A methionine at the end of a helix lies at the heart of this site on the phage tail assembly chaperone protein (TAC), and the starting nanobody gathers side chains from its loops and framework around it. All structures and effects here are computed: each verdict comes from a predicted model of the complex, and none from an experiment.

Target sequence: MQILKISIPELDKKPFQVPTSNKNVKEMYRYQLAVATLTNNITDENYAEQSLKLMDTSFDYLKDVLKLTDKQIKIIDEEMDLDGMQKIINKVSARLMGMSEEEADSLDSEETEAGE

Starting nanobody: QVQLVESGGGLVQAGDSLTLSCAASGRTSSIIVMGWFRQHPGKEREFVASIVLSSGSTYYADSVKGRFTISRDDVKNMVYLQMNSLKPEDTAVYYCAALTRRRIGGLRLLEFYWGQGTQVTVSS

The predicted pose of the binder on its target:
Amino acid sequence: MQILKISIPELDKKPFQVPTSNKNVKEMYRYQLAVATLTNNITDENYAEQSLKLMDTSFDYLKDVLKLTDKQIKIIDEEMDLDGMQKIINKVSARLMGMSEEEADSLDSEETEAGE
Amino acid sequence: QVQLVESGGGLVQAGDSLTLSCAASGRTSSIIVMGWFRQHPGKEREFVASIVLSSGSTYYADSVKGRFTISRDDVKNMVYLQMNSLKPEDTAVYYCAALTRRRIGGLRLLEFYWGQGTQVTVSS
């Protein structure tokens, strides 16, 4: 079982130790199923409610996989916006799917033009 | 959005080789990683191998490293899993998976898509 080192300097100067355990892979699946369920049900009328549910699910996912302390949860909740939190979620998910840290970090600088 | 179709499963003898194929269609430009998972009878799906489409980087579960090779054909939007030196322990339903980009309300989400699976049975 591989243990991933995932650097999230906003939360901790030391990299998080994330095992590629069946438990953590299942948490990623649970999160992705919840995302699909919530986003398929979004309407103009329920947008605020569905967004709050997605945020709660996102906190649960990060807390369980990264083993976040109360202090780190407070940083995400009080010092970050949704885009910042989503970047962390994307990095964790991409790393669990087998991307290197460098590849996962490049997701936010998405290139729209194919170089070749 | 993205559809995945696996093929190439079957019944083989221990020590044999088998190649699985996965064809992607739909919004394929949104795919960032393709890979394979497997599900043993009565167990949960487990990671087997993945390939990052932008770089071609590959990753493998320890149990298959050195025996399995993932590869791709970018023109055909195909991903392959070459399985060599098969063991009875490799018996499972193999699922192709894709991690894709999706944008909703300004958020950049990642979503998984799965194929229907293909059975691989390795007899001793």

Residues are numbered sequentially along each chain, without an antibody numbering scheme. The methionine is target Met97. Each variant is built on and compared with the template, the best design so far, and replacements are always in the nanobody.

The first variant combines Ser30Arg in CDR1 with Phe112Leu in CDR3. Ser30 has no lasting contact, while Phe112 lies against target Met28, Tyr29, Gln32 and Met97. Predicted affinity increases, and this becomes the template. Leu112 packs on target Gln32 and hydrogen-bonds to it through the backbone, Arg30 grazes target Glu116, and nanobody Arg101 gains a hold on target Leu107. The smaller residue at 112 may let the loop settle, though either replacement could be responsible.

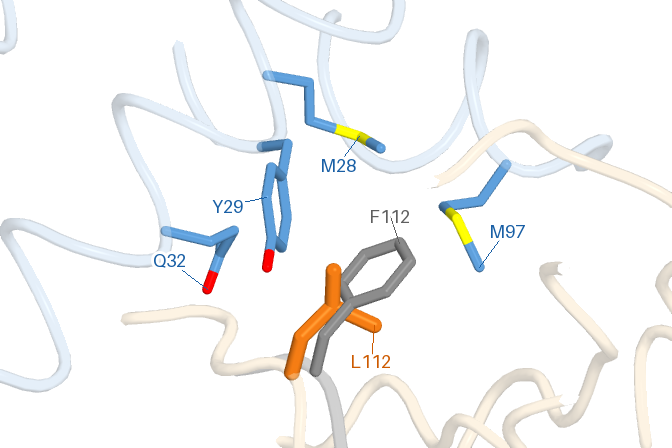
Phe112Leu beside target Met28, Tyr29, Gln32 and Met97, with the old side chain gray, the new one orange and target residues blue. Each close-up shows one of several predicted models, with close polar atoms joined by dashes; the text counts only contacts that most of the models share.

Arg108Asp is paired with the reversion Leu112Phe. The backbones of these CDR3 residues bond to target Asn90 and Gln32, respectively, and the leucine also packs on Gln32. The variant is expected to be a far weaker binder, and no reliable pose emerges. Since the starting design accommodates Phe112, suspicion falls on the aspartate, which the acidic target surface nearby may repel.

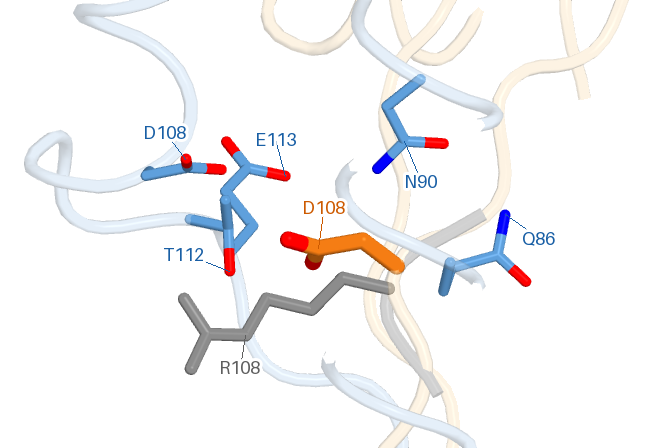
Arg108Asp with target Gln86, Asn90, Asp108 and Glu113.

Tyr59Thr and Glu111Asp shorten side chains in CDR2 and CDR3. Tyr59 rests on target Gly98, and Glu111 packs on target Val35 and hydrogen-bonds to Thr39. Predicted affinity decreases. Thr59 only brushes target Gln2 and Gly98, and Asp111 only brushes Gln32, so both positions seem to need more reach.

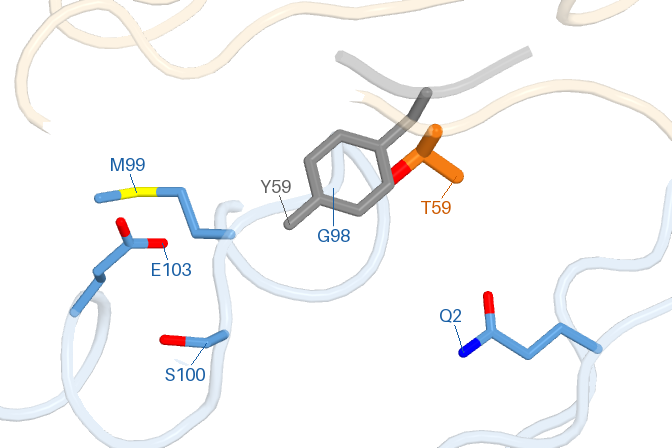
Tyr59Thr with target Gln2, Gly98, Met99 and Glu103.

Arg108Ile places a branched hydrocarbon at the position whose backbone bonds to target Asn90. The replacement is predicted to be damaging. That bond survives, but elsewhere in the loop Ile104 leaves target Thr39 and Glu111 leaves target Val35. New contacts, including nanobody Leu107 with target Asp83, apparently do not compensate.

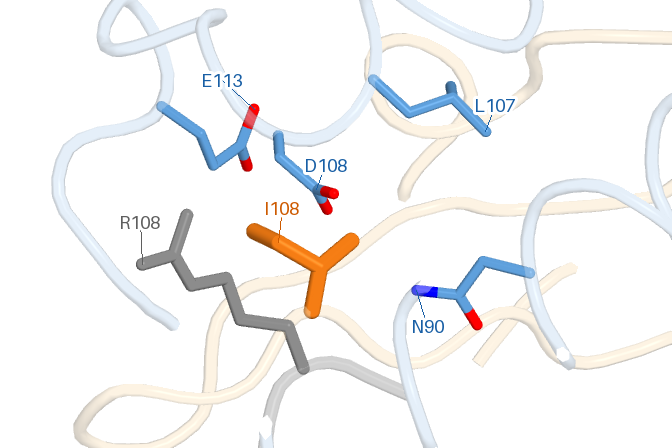
Arg108Ile with target Asn90, Leu107, Asp108 and Glu113.

Arg30Glu and Arg101Phe remove positive charges from CDR1 and CDR3. Arg30 lightly touches target Glu116, while Arg101 packs on target Leu107 and bonds to its backbone. This variant is predicted to bind worse. Glu30 finds no steady partner, and Phe101 keeps the packing but cannot donate the hydrogen bond. The target's acidic tail plausibly prefers the arginines.

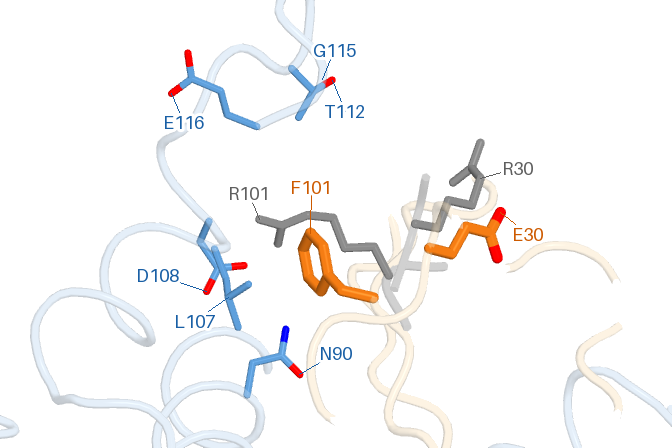
Arg101Phe and Arg30Glu with target Leu107, Asp108, Gly115 and Glu116.

Arg103Tyr and Leu109Ser both fall in CDR3, where Arg103 has no stable partner and Leu109 packs on target Gln86. Predicted affinity decreases sharply, and the complex cannot be modelled with confidence. Losing the leucine's nonpolar bulk is a plausible cause, but the tyrosine's effect cannot be separated from it.

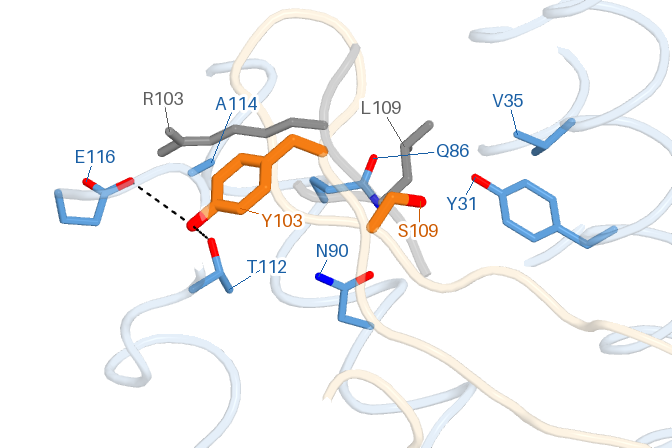
Leu109Ser and Arg103Tyr with target Tyr31, Val35, Gln86, Asn90 and Glu116.

Arg108Asn puts a short, neutral amide at the position bonded to target Asn90. A weaker binder is expected. The backbone bond persists, but Leu109 loses target Gln86 and the nanobody's Glu111 loses its bond to target Thr39. Since polar and nonpolar substitutes both fall short, arginine's length or charge probably helps position the loop.

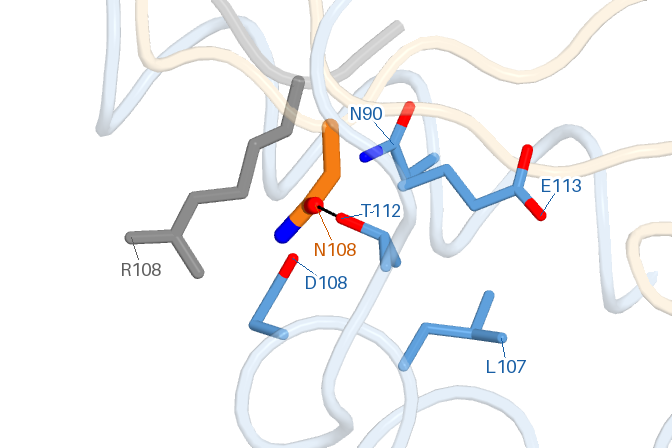
Arg108Asn with target Asn90, Leu107, Asp108 and Glu113.

Ser57Tyr with Tyr59Ala moves an aromatic ring along CDR2. Ser57 just reaches target Glu103, and Tyr59 packs on target Gly98. The pair is predicted to be damaging. Tyr57 takes over the Gly98 contact, but Ala59 holds nothing, framework Glu44 loses its salt bridge to target Lys26, and Arg101 releases target Leu107. The ring seems more useful at position 59.

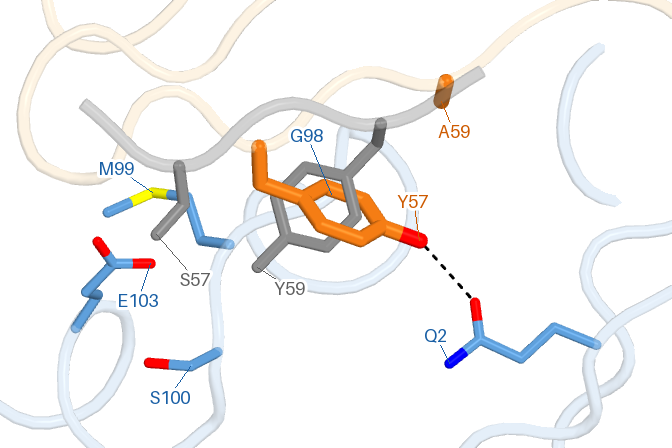
Tyr59Ala and Ser57Tyr with target Gln2, Gly98, Met99 and Glu103.

Glu111Arg reverses the charge of the CDR3 residue that touches target Val35 and bonds to Thr39. The replacement is predicted to be advantageous and joins the template. Arg111 packs on target Val35 and Ala36 and hydrogen-bonds to Thr39 and Asn40. Arginine probably suits this helix because its long stem covers the nonpolar residues while its tip reaches the polar ones.

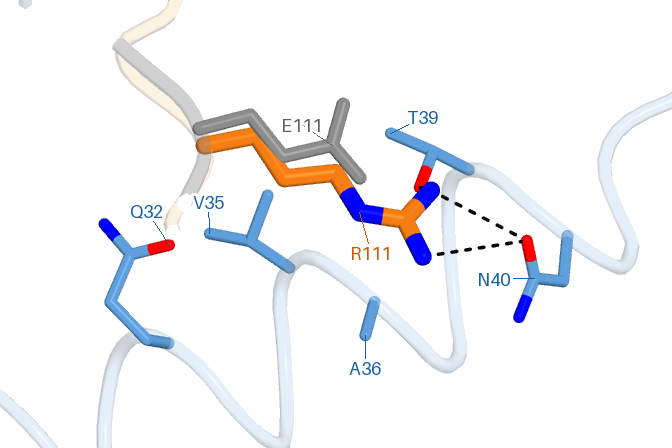
Glu111Arg with target Gln32, Val35, Ala36, Thr39 and Asn40.

Arg111Phe puts an aromatic ring against that same stretch, target Val35 to Asn40. The variant is predicted to bind far worse. Phe111 still packs on target Val35 and Ala36, but the hydrogen bonds are gone, which suggests that nonpolar contact alone is insufficient here.

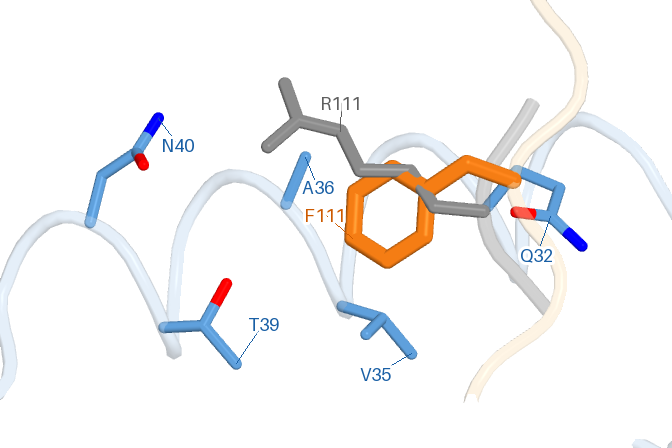
Arg111Phe with target Val35, Ala36, Thr39 and Asn40.

Leu107Ile and Leu109His alter CDR3 leucines that rest on target Leu82 and Gln86, respectively. Predicted affinity falls steeply. Ile107 touches both target residues and His109 bonds to Gln86, but Arg111 loses target Val35 and Asn40. The new local contacts may come at the price of displacing the rest of the loop.

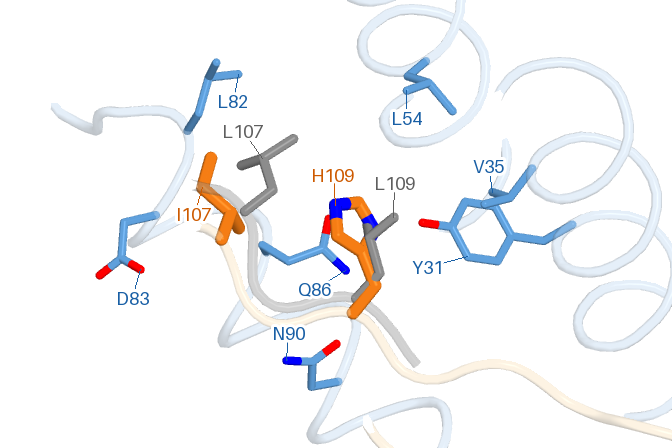
Leu109His and Leu107Ile with target Tyr31, Val35, Leu54, Leu82 and Gln86.

Gly105Tyr and Leu107Phe add rings to CDR3, where Gly105 skims target Tyr47 and Leu107 packs on target Leu82. The pair is predicted to be tolerated, with affinity about unchanged, and the template is kept. Tyr105 packs on target Ile42, Thr43, Asp44 and Tyr47 and bonds to Asp44, while Phe107 reaches target Leu38, Ser51, Leu54 and Leu82. There is evidently room here, but the contacts do not explain why filling it brings no gain.

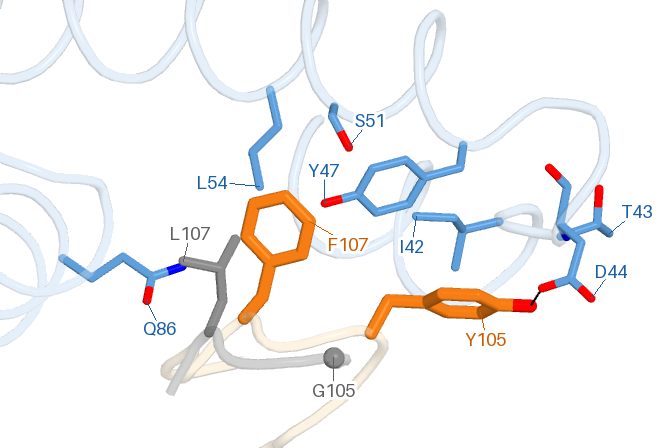
Leu107Phe and Gly105Tyr with target Ile42, Asp44, Tyr47, Ser51 and Leu54.

Leu99Ser and Arg103Ser trim CDR3. Leu99 packs on target Met97, and Arg103 lightly touches target Gly115 and Glu116. A much weaker binder is expected. Ser99 still touches Met97 and bonds to target Gln32, but framework Phe37 loses the methionine and Ser103 has no steady contact. A thinner nonpolar shell around target Met97 may be the main cost.

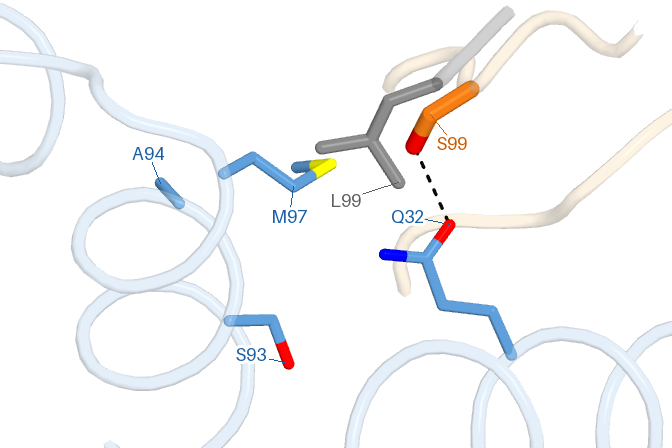
Leu99Ser with target Gln32, Ser93, Ala94 and Met97.

Arg101Glu is combined with Leu107Ile. Arg101 forms a salt bridge with target Glu111, and the nanobody's Leu107 packs on target Leu82. Predicted affinity decreases greatly. Glu101 loses contact, while Ile107 keeps target Leu82 and adds Gln86. Charge repulsion is a likely cause, although isoleucine at 107 has also appeared in another poor variant and may contribute.

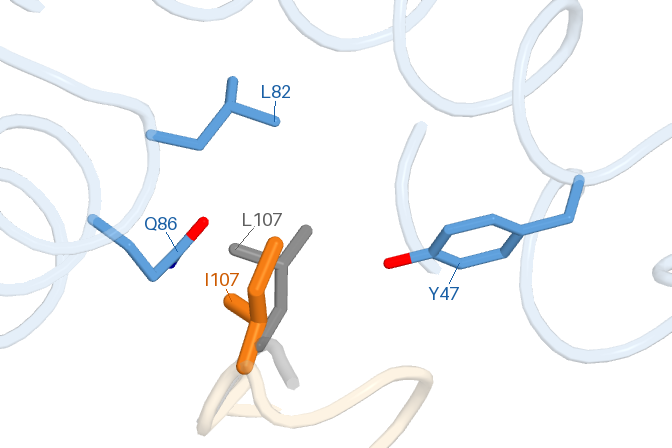
Leu107Ile with target Tyr47, Leu82 and Gln86.

Ile32Trp enlarges a CDR1 residue that sits against target Met99 and Leu107. The replacement is predicted to be severely damaging, and the model yields no trustworthy pose. The indole ring is probably too large for the space.

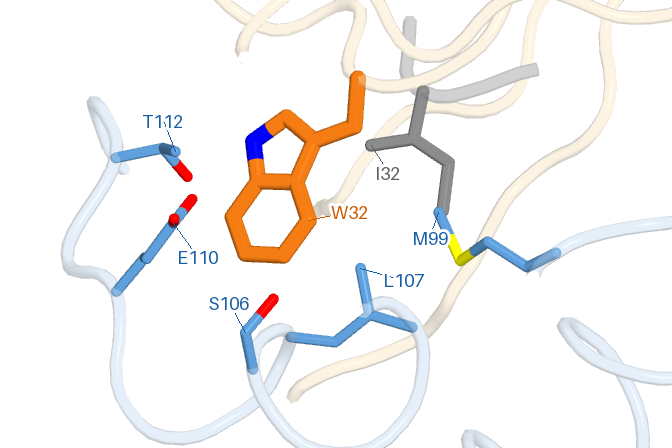
Ile32Trp with target Met99, Ser106, Leu107 and Glu110.

Leu112Trp introduces the same ring where the leucine packs on target Gln32 and bonds to it through the backbone. This variant is predicted to bind far worse, again without a dependable pose. Crowding is the likely reason, at a position where phenylalanine can still be accommodated.

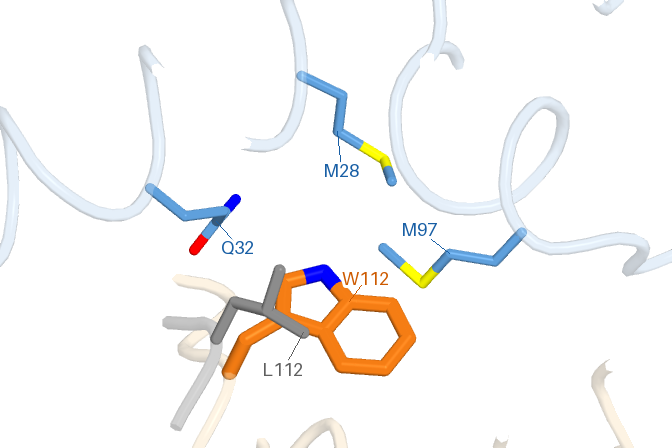
Leu112Trp with target Met28, Gln32 and Met97.

Ile32Leu in CDR1 and Val52Thr in CDR2 change shape or polarity at nearly constant size. Both original residues pack on target Met99, and Ile32 also meets target Leu107. The variant is expected to be a stronger binder and becomes the template. Leu32 keeps only target Leu107, and Thr52 stays on target Met99. Elsewhere, Arg101 packs on target Leu107 and Ile104 on target Ile42. A subtle repacking may explain the gain, which cannot be assigned to either replacement alone.

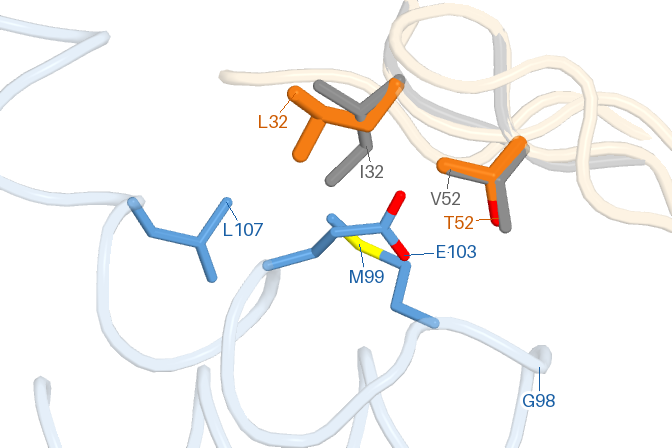
Val52Thr and Ile32Leu with target Gly98, Met99, Glu103 and Leu107.

Tyr59Leu is paired with Arg102Gly in CDR3. Tyr59 packs on target Gln2 and Gly98 and bonds to Gln2, while Arg102 rests on target Thr39. Predicted affinity decreases. Leu59 retains only Gly98, Gly102 has no lasting contact, and Thr52, Ile104 and Arg111 of the nanobody all lose packing. The missing tyrosine hydroxyl and a more flexible loop may each play a part.

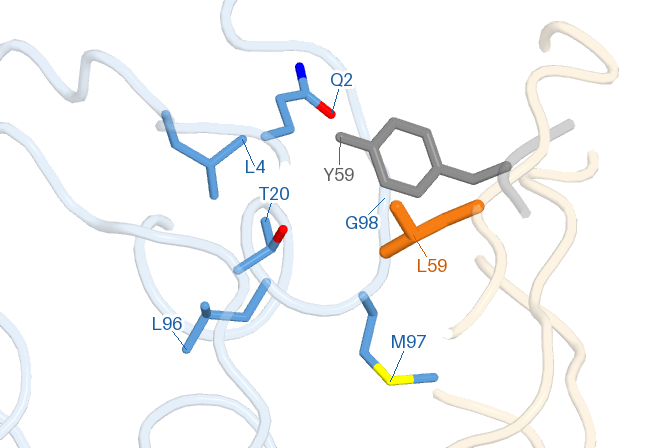
Tyr59Leu with target Gln2, Leu4, Met97 and Gly98.

Leu112Gly removes a side chain that now packs on target Gln32 and Met97. A far weaker binder is expected. The backbone bond to Gln32 remains but the packing disappears, so this position appears to need filling, though with something smaller than tryptophan.

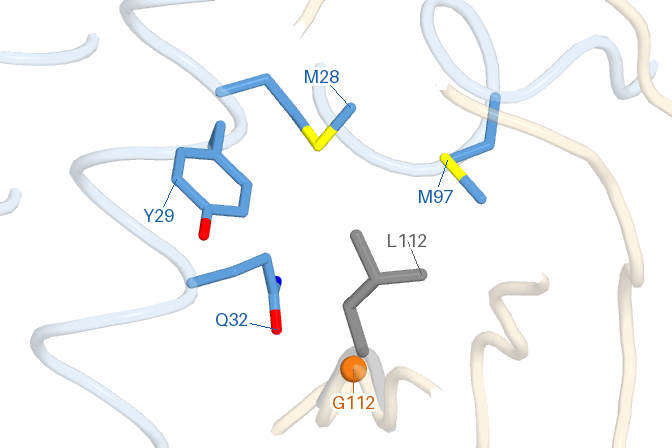
Leu112Gly with target Met28, Tyr29, Gln32 and Met97.

The best design overall carries Ser30Arg, Ile32Leu, Val52Thr, Glu111Arg and Phe112Leu. It is predicted to bind far better than the starting nanobody, and its interface is modelled with confidence.

Final nanobody: QVQLVESGGGLVQAGDSLTLSCAASGRTSRILVMGWFRQHPGKEREFVASITLSSGSTYYADSVKGRFTISRDDVKNMVYLQMNSLKPEDTAVYYCAALTRRRIGGLRLLRLYWGQGTQVTVSS

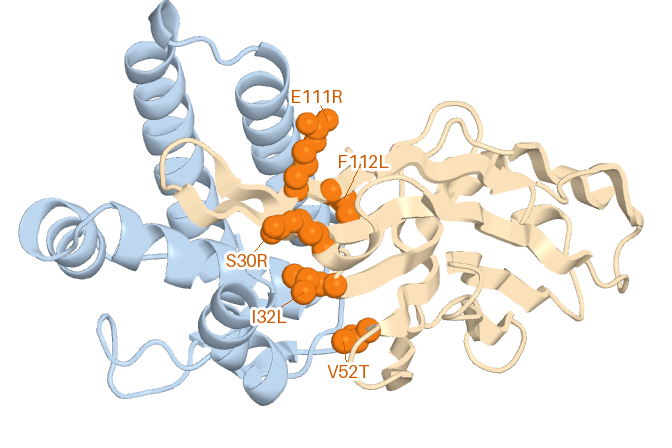
The whole final complex, with the target pale blue, the nanobody pale orange and the side chains that differ from the start as orange spheres.

Against this target, the predictions favor a nonpolar shell around Met97, supplied by nanobody Val33, Phe37, Leu99 and Leu112. Leucine suits positions 112 and 32, where tryptophan appears not to fit. Position 111 does best with arginine, which spans target Val35 to Asn40. Arginines at 30, 101 and 108 form salt bridges with target Glu116, Glu111 and Asp83, respectively. Tyrosine is favored at 59, against target Gln2 and Gly98, and the nanobody's leucines at 107 and 109 cover target Leu82 and Leu54.

The predictions argue against acidic residues facing the target's acidic tail, against shrinking the side chains around its Met97, and against removing the polar tip at nanobody position 111. Several of these preferences rest on paired replacements and are correspondingly less certain. Extra contacts alone do not ensure higher predicted affinity, so each replacement is best judged by its effect on the whole interface.